Student: The target is a DUF4387 domain-containing protein from Pseudomonadota.

Its sequence is: MSGQPQKLRELAKIVRSKNAGPFRLTFDILFADRKAFEVVRDARAITREAVARAYKIREDQISSIYEIPTGNAFKVTLHRPVVQGAMGETDVYGCQQHVPLLDLPVARG

The starting minibinder is: SLAERYYMEIVDNFLAVDPDREPEKAAAVERYQRALQRILDEAGGMSDAETARRLAALLAEVERDLQ

Folding the sequences together gives this model.
């Protein structure tokens, strides 16, 4: 819908987190089709600046943002110790650590 | 479908690569993405069975190199 702001949760099929060793947390963001992926990519919704703002961290605490265009996917990796300290103990390794990504704004693009 | 399953397995292998720690595998992902894109571009001119066969062959290569 042209002109309406969207959130990543409205466009992504799967957003999930995994441990990337003891000090890094990674997120897979998968889209159901190429159009949804391109909307997000072209809007520049998943950038170091946007992710840093969403997690209230510095950009240098983002290890990588990896694009896999043929798979309609992004992979975002953060330094774990900062994120771990901000969450409750039951959330340290839980699925809720990806929640700030779900609310990333996706401008009409 | 079988083609969709092979496609998703290939993508899962790409997502398993840590580009910060495994730069050689990340470089391989770049090459395999181009190979995957060629299959996807050609799929409209192939049967579903042929597309699945091409994807299965690519998956075998990907598994050998990335796992």
């Amino acid at each position: 819908m042209s002109g309406q702001p969207q959130k990543l949760r409205e466009l992504a099929k799967i957003v999930r987190s995994k441990n990337a060793g003891p000090f890094r947390l990674t997120f897979d963001i998968l889209f159901a089709d190429r159009k949804a992926f391109e909307v997000v990519r072209d809007a520049r919704a998943i950038t170091r600046e946007a992710v840093a703002r969403a997690y209230k961290i510095r950009e240098d605490q983002i290890s990588s943002i990896y694009e896999i265009p043929t798979g309609n996917a992004f992979k975002v990796t953060l330094h774990r110790p900062v994120v771990q300290g901000a969450m409750g103990e039951t959330d340290v390794y839980g699925c809720q650590q990806h929640v700030p990504l779900l609310d990333l704004p996706v401008a009409r693009g | 479908s079988l083609a969709e399953r092979y496609y998703m397995e290939i993508v899962d292998n790409f997502l398993a690569v840590d580009p910060d720690r495994e730069p050689e595998k990340a470089a391989a992902v770049e090459r395999y993405q181009r190979a995957l894109q060629r299959i996807l571009d050609e799929a409209g001119g192939m049967s579903d069975a042929e597309t699945a066969r091409r994807l299965a062959a690519l998956l075998a290569e990907v598994e050998r190199d990335l796992q």

All structures and binding outcomes here are predictions, with no experiments behind them.

If the binder acquires A16D and L36Y, which way does binding move?

Tutor: Downward, the predictions suggest, and no reliable binding mode emerges. Binder A16, in helix 1, grazes target K75, while L36, in helix 2, rests against target T70. The larger replacements may fit poorly, but their effects cannot be separated.

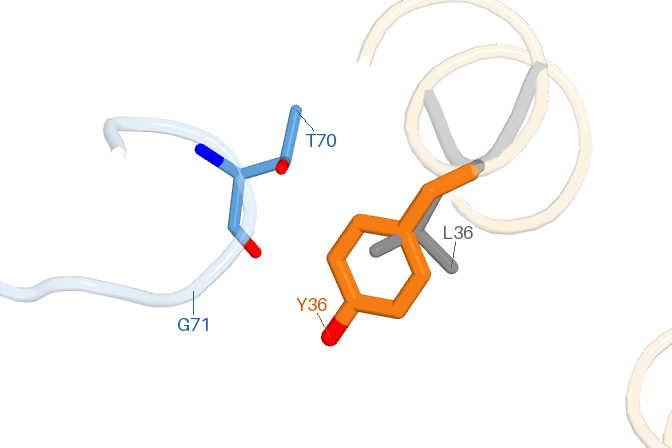
L36Y near target T70 and G71, with the old side chain gray, the new one orange and target residues blue. These views use one predicted model apiece and draw its polar contacts as dashes; a bond that most other predictions lack is treated as absent in the text.

Student: Do A16Q and V29F sacrifice binding strength?

Tutor: Yes, predicted strength falls sharply, and the binder's placement becomes uncertain. A16 and helix 2's V29 only brush target K75 and Y66, respectively, so there may be little room for more bulk.

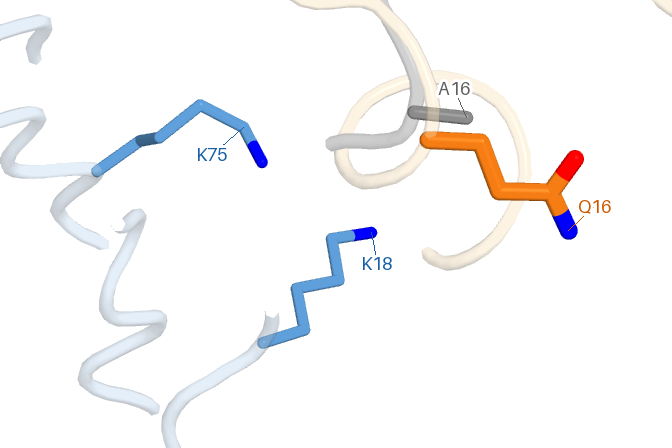
A16Q near target K18 and K75.

Student: Do V11K and L15V strengthen binding?

Tutor: No, modelled binding is far weaker, with no convincing complex. In helix 1, V11 meets target G71, and L15 nestles against target D28, L30 and I68. Added charge or a shorter side chain could each spoil that packing.

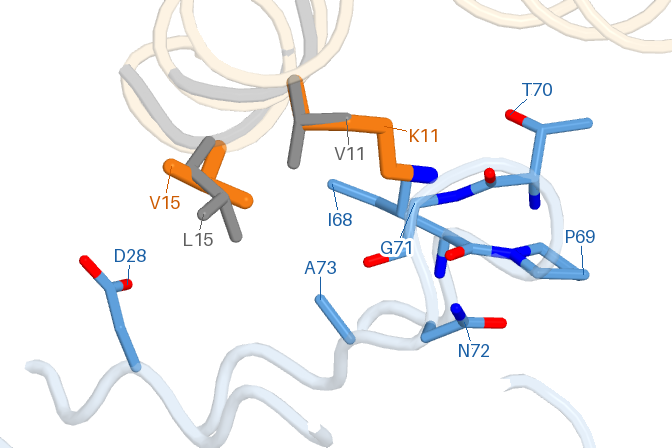
V11K and L15V near target D28, I68 and G71.

Student: Could L15K alone give a tighter hold?

Tutor: No, the expected hold is far looser, without a clear docking position. Leucine supplies nonpolar packing while its backbone hydrogen-bonds to target K75. Lysine probably buries a charge there, which is costly.

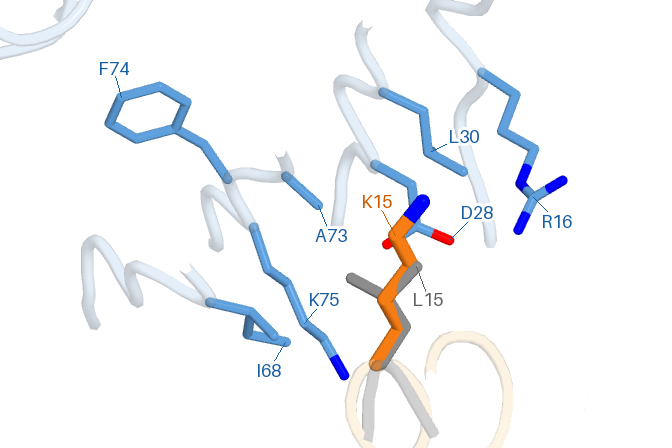
L15K among target D28, L30, I68 and K75.

Student: Does D20L bind more poorly, as my colleague thinks?

Tutor: Yes, far more poorly in the prediction, which cannot place it confidently. Binder loop residue D20 forms a salt bridge with target R24 and hydrogen bonds with target S63 and S64. Leucine's side chain can do neither.

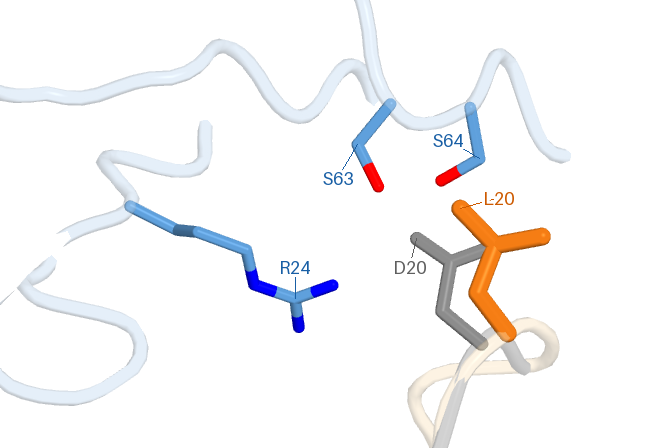
D20L near target R24, S63 and S64.

Student: Where would binding move with D12E?

Tutor: Upward, by prediction, so this variant replaces the starting design as the incumbent. Both acids form a salt bridge from helix 1 to target R16. Glutamate's extra methylene may let it reach that partner more comfortably.

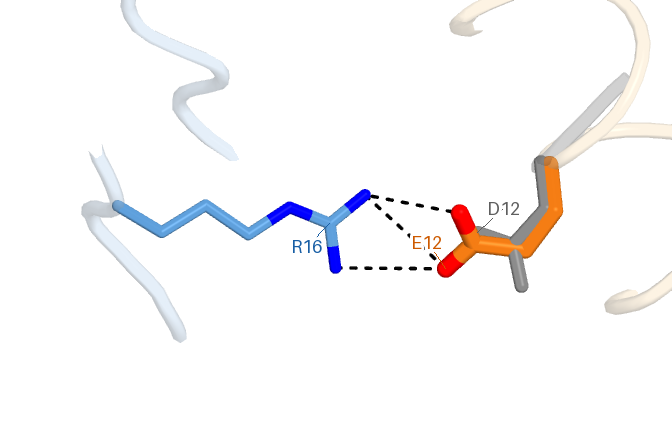
D12E beside target R16.

Student: Do P19I and A56R cost binding strength?

Tutor: No, computed strength improves, and both mutations are kept. In the binder's loop, isoleucine retains proline's contact with target Y66, perhaps with a better nonpolar fit. Position 56, in helix 3, has no lasting target contact either way, making P19I the likelier contributor, though this pair cannot establish that.

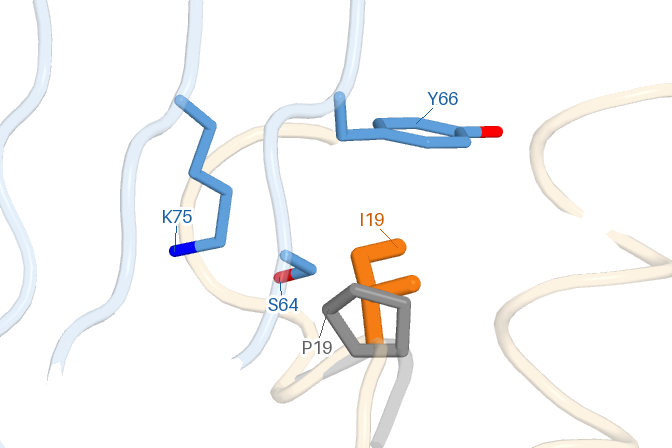
P19I near target S64, Y66 and K75.

Student: Do R21M and A35E make binding stronger?

Tutor: Yes, predicted binding strengthens, and both join the incumbent. Binder loop residue R21 presses against target R24, whereas neutral methionine only skims it, plausibly relieving repulsion between positive charges. Position 35, in helix 2, makes no steady contact before or after, but its contribution cannot be excluded.

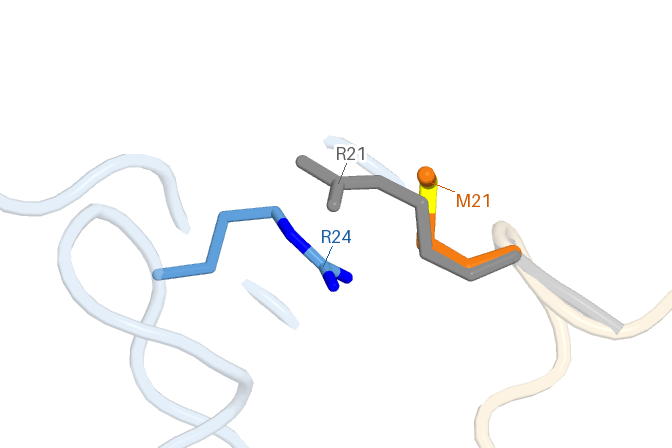
R21M beside target R24.

Student: Could D20P tighten the hold?

Tutor: No, the modelled hold is much looser. Proline hardly reaches target R24, S63 and S64, giving up the loop aspartate's salt bridge and hydrogen bonds. As with leucine, the missing carboxylate is the likely problem.

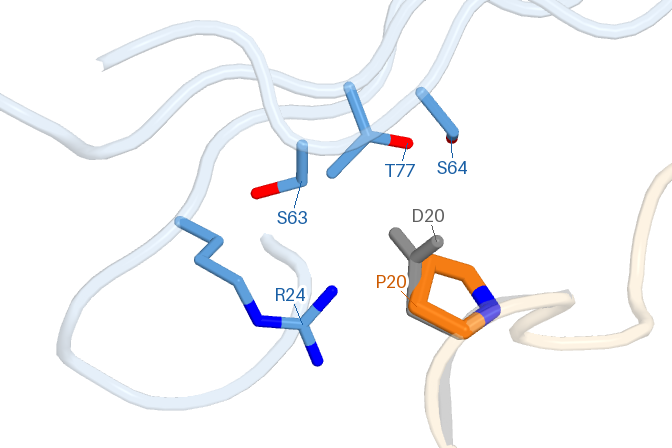
D20P near target R24, S63 and S64.

Student: My colleague expects E12D with F14L to trail the incumbent. Does it?

Tutor: Yes, by a wide predicted margin. These helix 1 positions still bridge to target R16 and touch target I68, respectively. However, binder L15 loses a backbone hydrogen bond to target K18, and both L15 and I19 lose packing against target K75, while binder M21 settles onto target R24. The smaller side chains may shift how the binder sits.

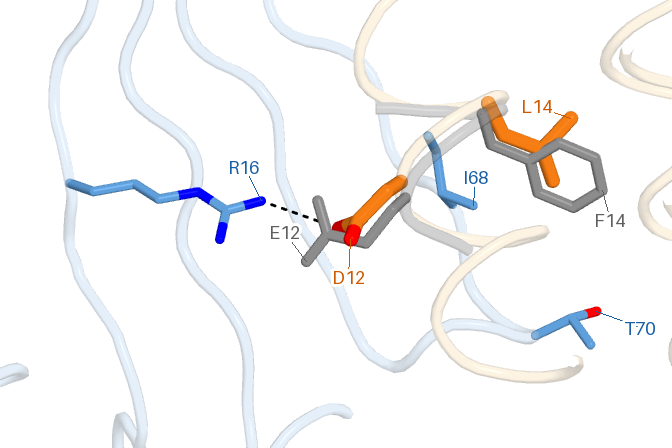
E12D and F14L near target R16, I68 and T70.

Student: Suppose the incumbent acquires V17Y and D20N. Which way does binding go?

Tutor: Steeply downward in the prediction, with no dependable arrangement. Loop residue V17 hydrogen-bonds through its backbone to target K75, which a bulky tyrosine might disturb. Asparagine can still hydrogen-bond but lacks D20's charge for target R24.

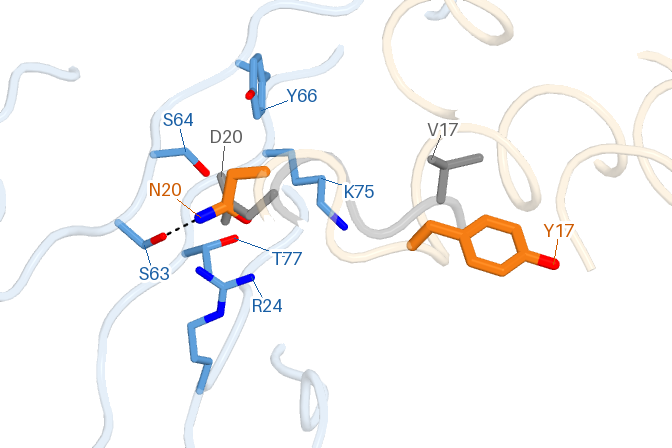
V17Y and D20N near target R24, S63, S64 and K75.

Student: Does D18A give up binding strength?

Tutor: Yes, a great deal is expected to go, and the docking becomes unclear. Alanine removes the loop's other salt bridge to target R24, suggesting that this arginine needs both binder aspartates.

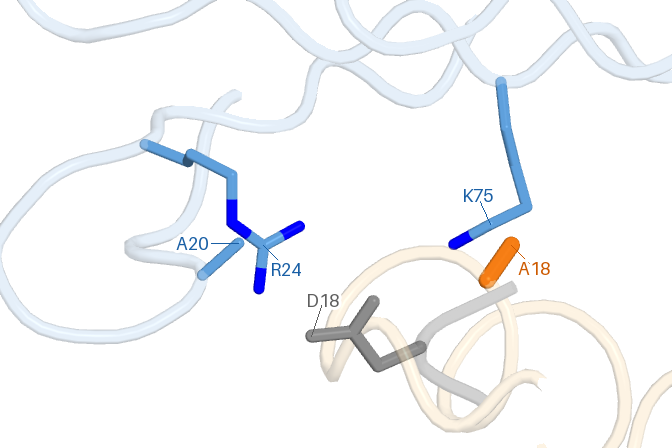
D18A near target A20, R24 and K75.

Student: Do F14M and E30W strengthen the interaction?

Tutor: No, computed binding is much weaker. F14's packing against target I68 dwindles to glancing contacts with target I68 and T70. In helix 2, tryptophan trades E30's hydrogen bond to target Y66 for packing. Either loss could matter, and new packing between binder Y7 and target T70 does not compensate.

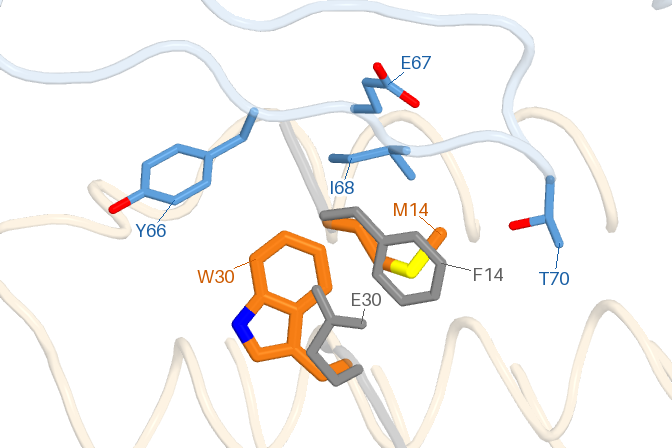
F14M and E30W near target Y66, I68 and T70.

Student: Could I19P with M21R grip more tightly?

Tutor: No, the predicted grip is far looser. Restoring these loop residues puts a positive charge back beside target R24. Proline still meets target Y66, but binder positions 19 and 15 stop packing against target K75, and L15's backbone bond to target K18 disappears.

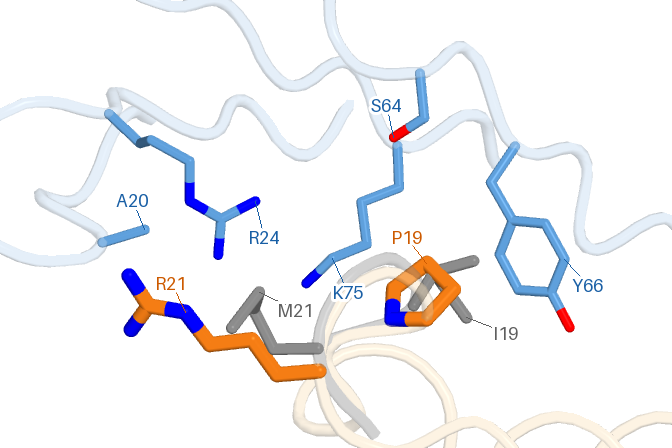
I19P and M21R near target R24, Y66 and K75.

Student: Is I19S with L36S weaker than the incumbent, as my colleague believes?

Tutor: Yes, far weaker as modelled, with no trustworthy placement. Small, polar serines probably cannot replace the loop isoleucine's packing against target Y66 and K75, or the helix 2 leucine's against target T70.

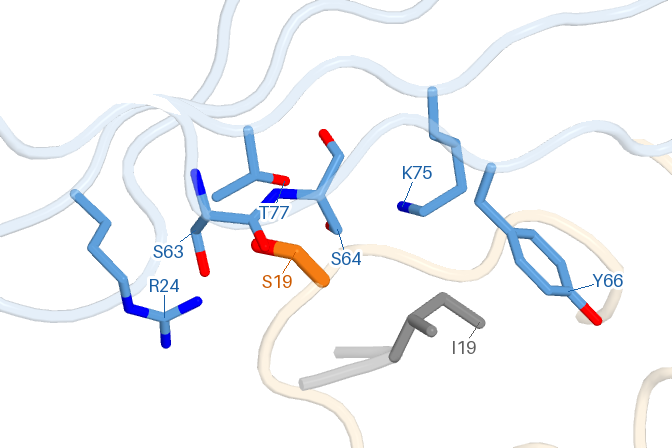
I19S near target Y66 and K75.

Student: Which direction would binding take with I19P alone?

Tutor: Sharply downward, the predictions say, leaving the complex uncertain. This isolates the value of binder I19, which lies against target Y66 and K75. Proline may cover them less well or constrain the loop unfavorably.

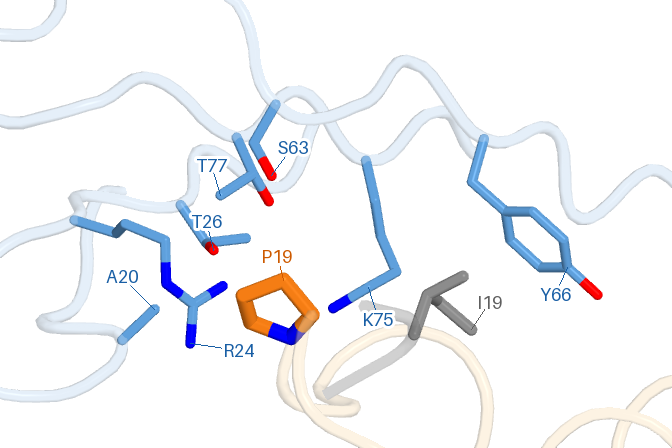
I19P near target R24, Y66 and K75.

Student: Do L15Q and I19L sacrifice strength?

Tutor: Yes, expected strength drops greatly, and no binding mode is convincing. Glutamine puts a polar amide where binder L15 meets target L30 and I68, while leucine's different branching may suit target Y66 and K75 less well. Neither mutation can be blamed alone.

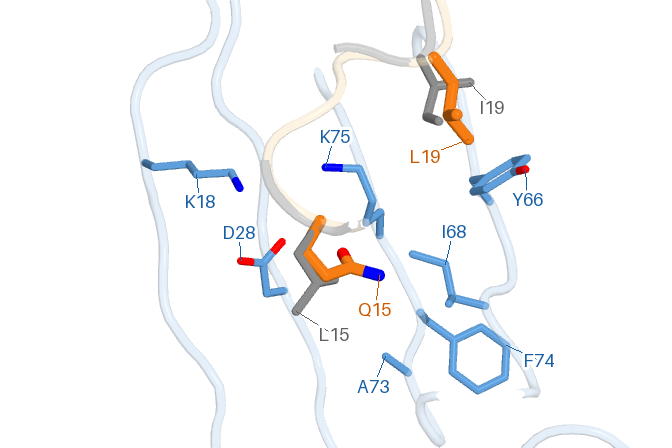
L15Q and I19L near target D28, Y66, I68 and K75.

Student: Which design comes out best overall?

Tutor: The incumbent carrying D12E, P19I, R21M, A35E and A56R. It is predicted to bind far better than the start, with a confidently modelled interface.

Its sequence is: SLAERYYMEIVENFLAVDIDMEPEKAAAVERYQRELQRILDEAGGMSDAETARRLRALLAEVERDLQ

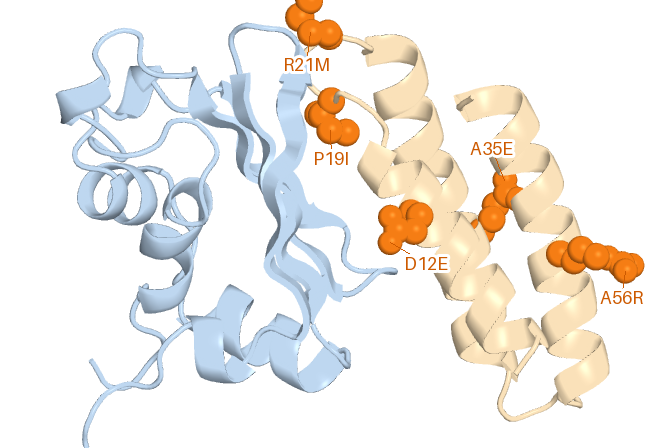
The final complex, with the target pale blue, the binder pale orange and side chains that differ from the start as orange spheres.

Student: What does this target want from a binder?

Tutor: The predictions favor acidic side chains facing its arginines: binder D18 and D20 at target R24, with D20 also bonding to target S63 and S64, and glutamate over aspartate at binder position 12 for target R16.

They also favor closely fitting hydrophobic residues over the target's strands: binder F14 on target I68, L15 on target D28, L30, I68 and K75, and I19 on target Y66 and K75. Backbone hydrogen bonds tie binder L15 to target K18 and K75, and binder V17 to target K75.

Around these, binder E30 hydrogen-bonds to target Y66, and binder Y7 and Q33 to target T70, while binder V11, L36 and Q37 lie against the target's T70 and G71 loop. None of these is varied alone, so their preferences are less certain.

The predictions disfavor removing either loop acid, lysine at binder position 15 and proline at 19. More tentatively, since the evidence comes from paired mutations, they argue against positive charge at binder position 21, extra bulk at 16 and losing the aromatic ring at 14.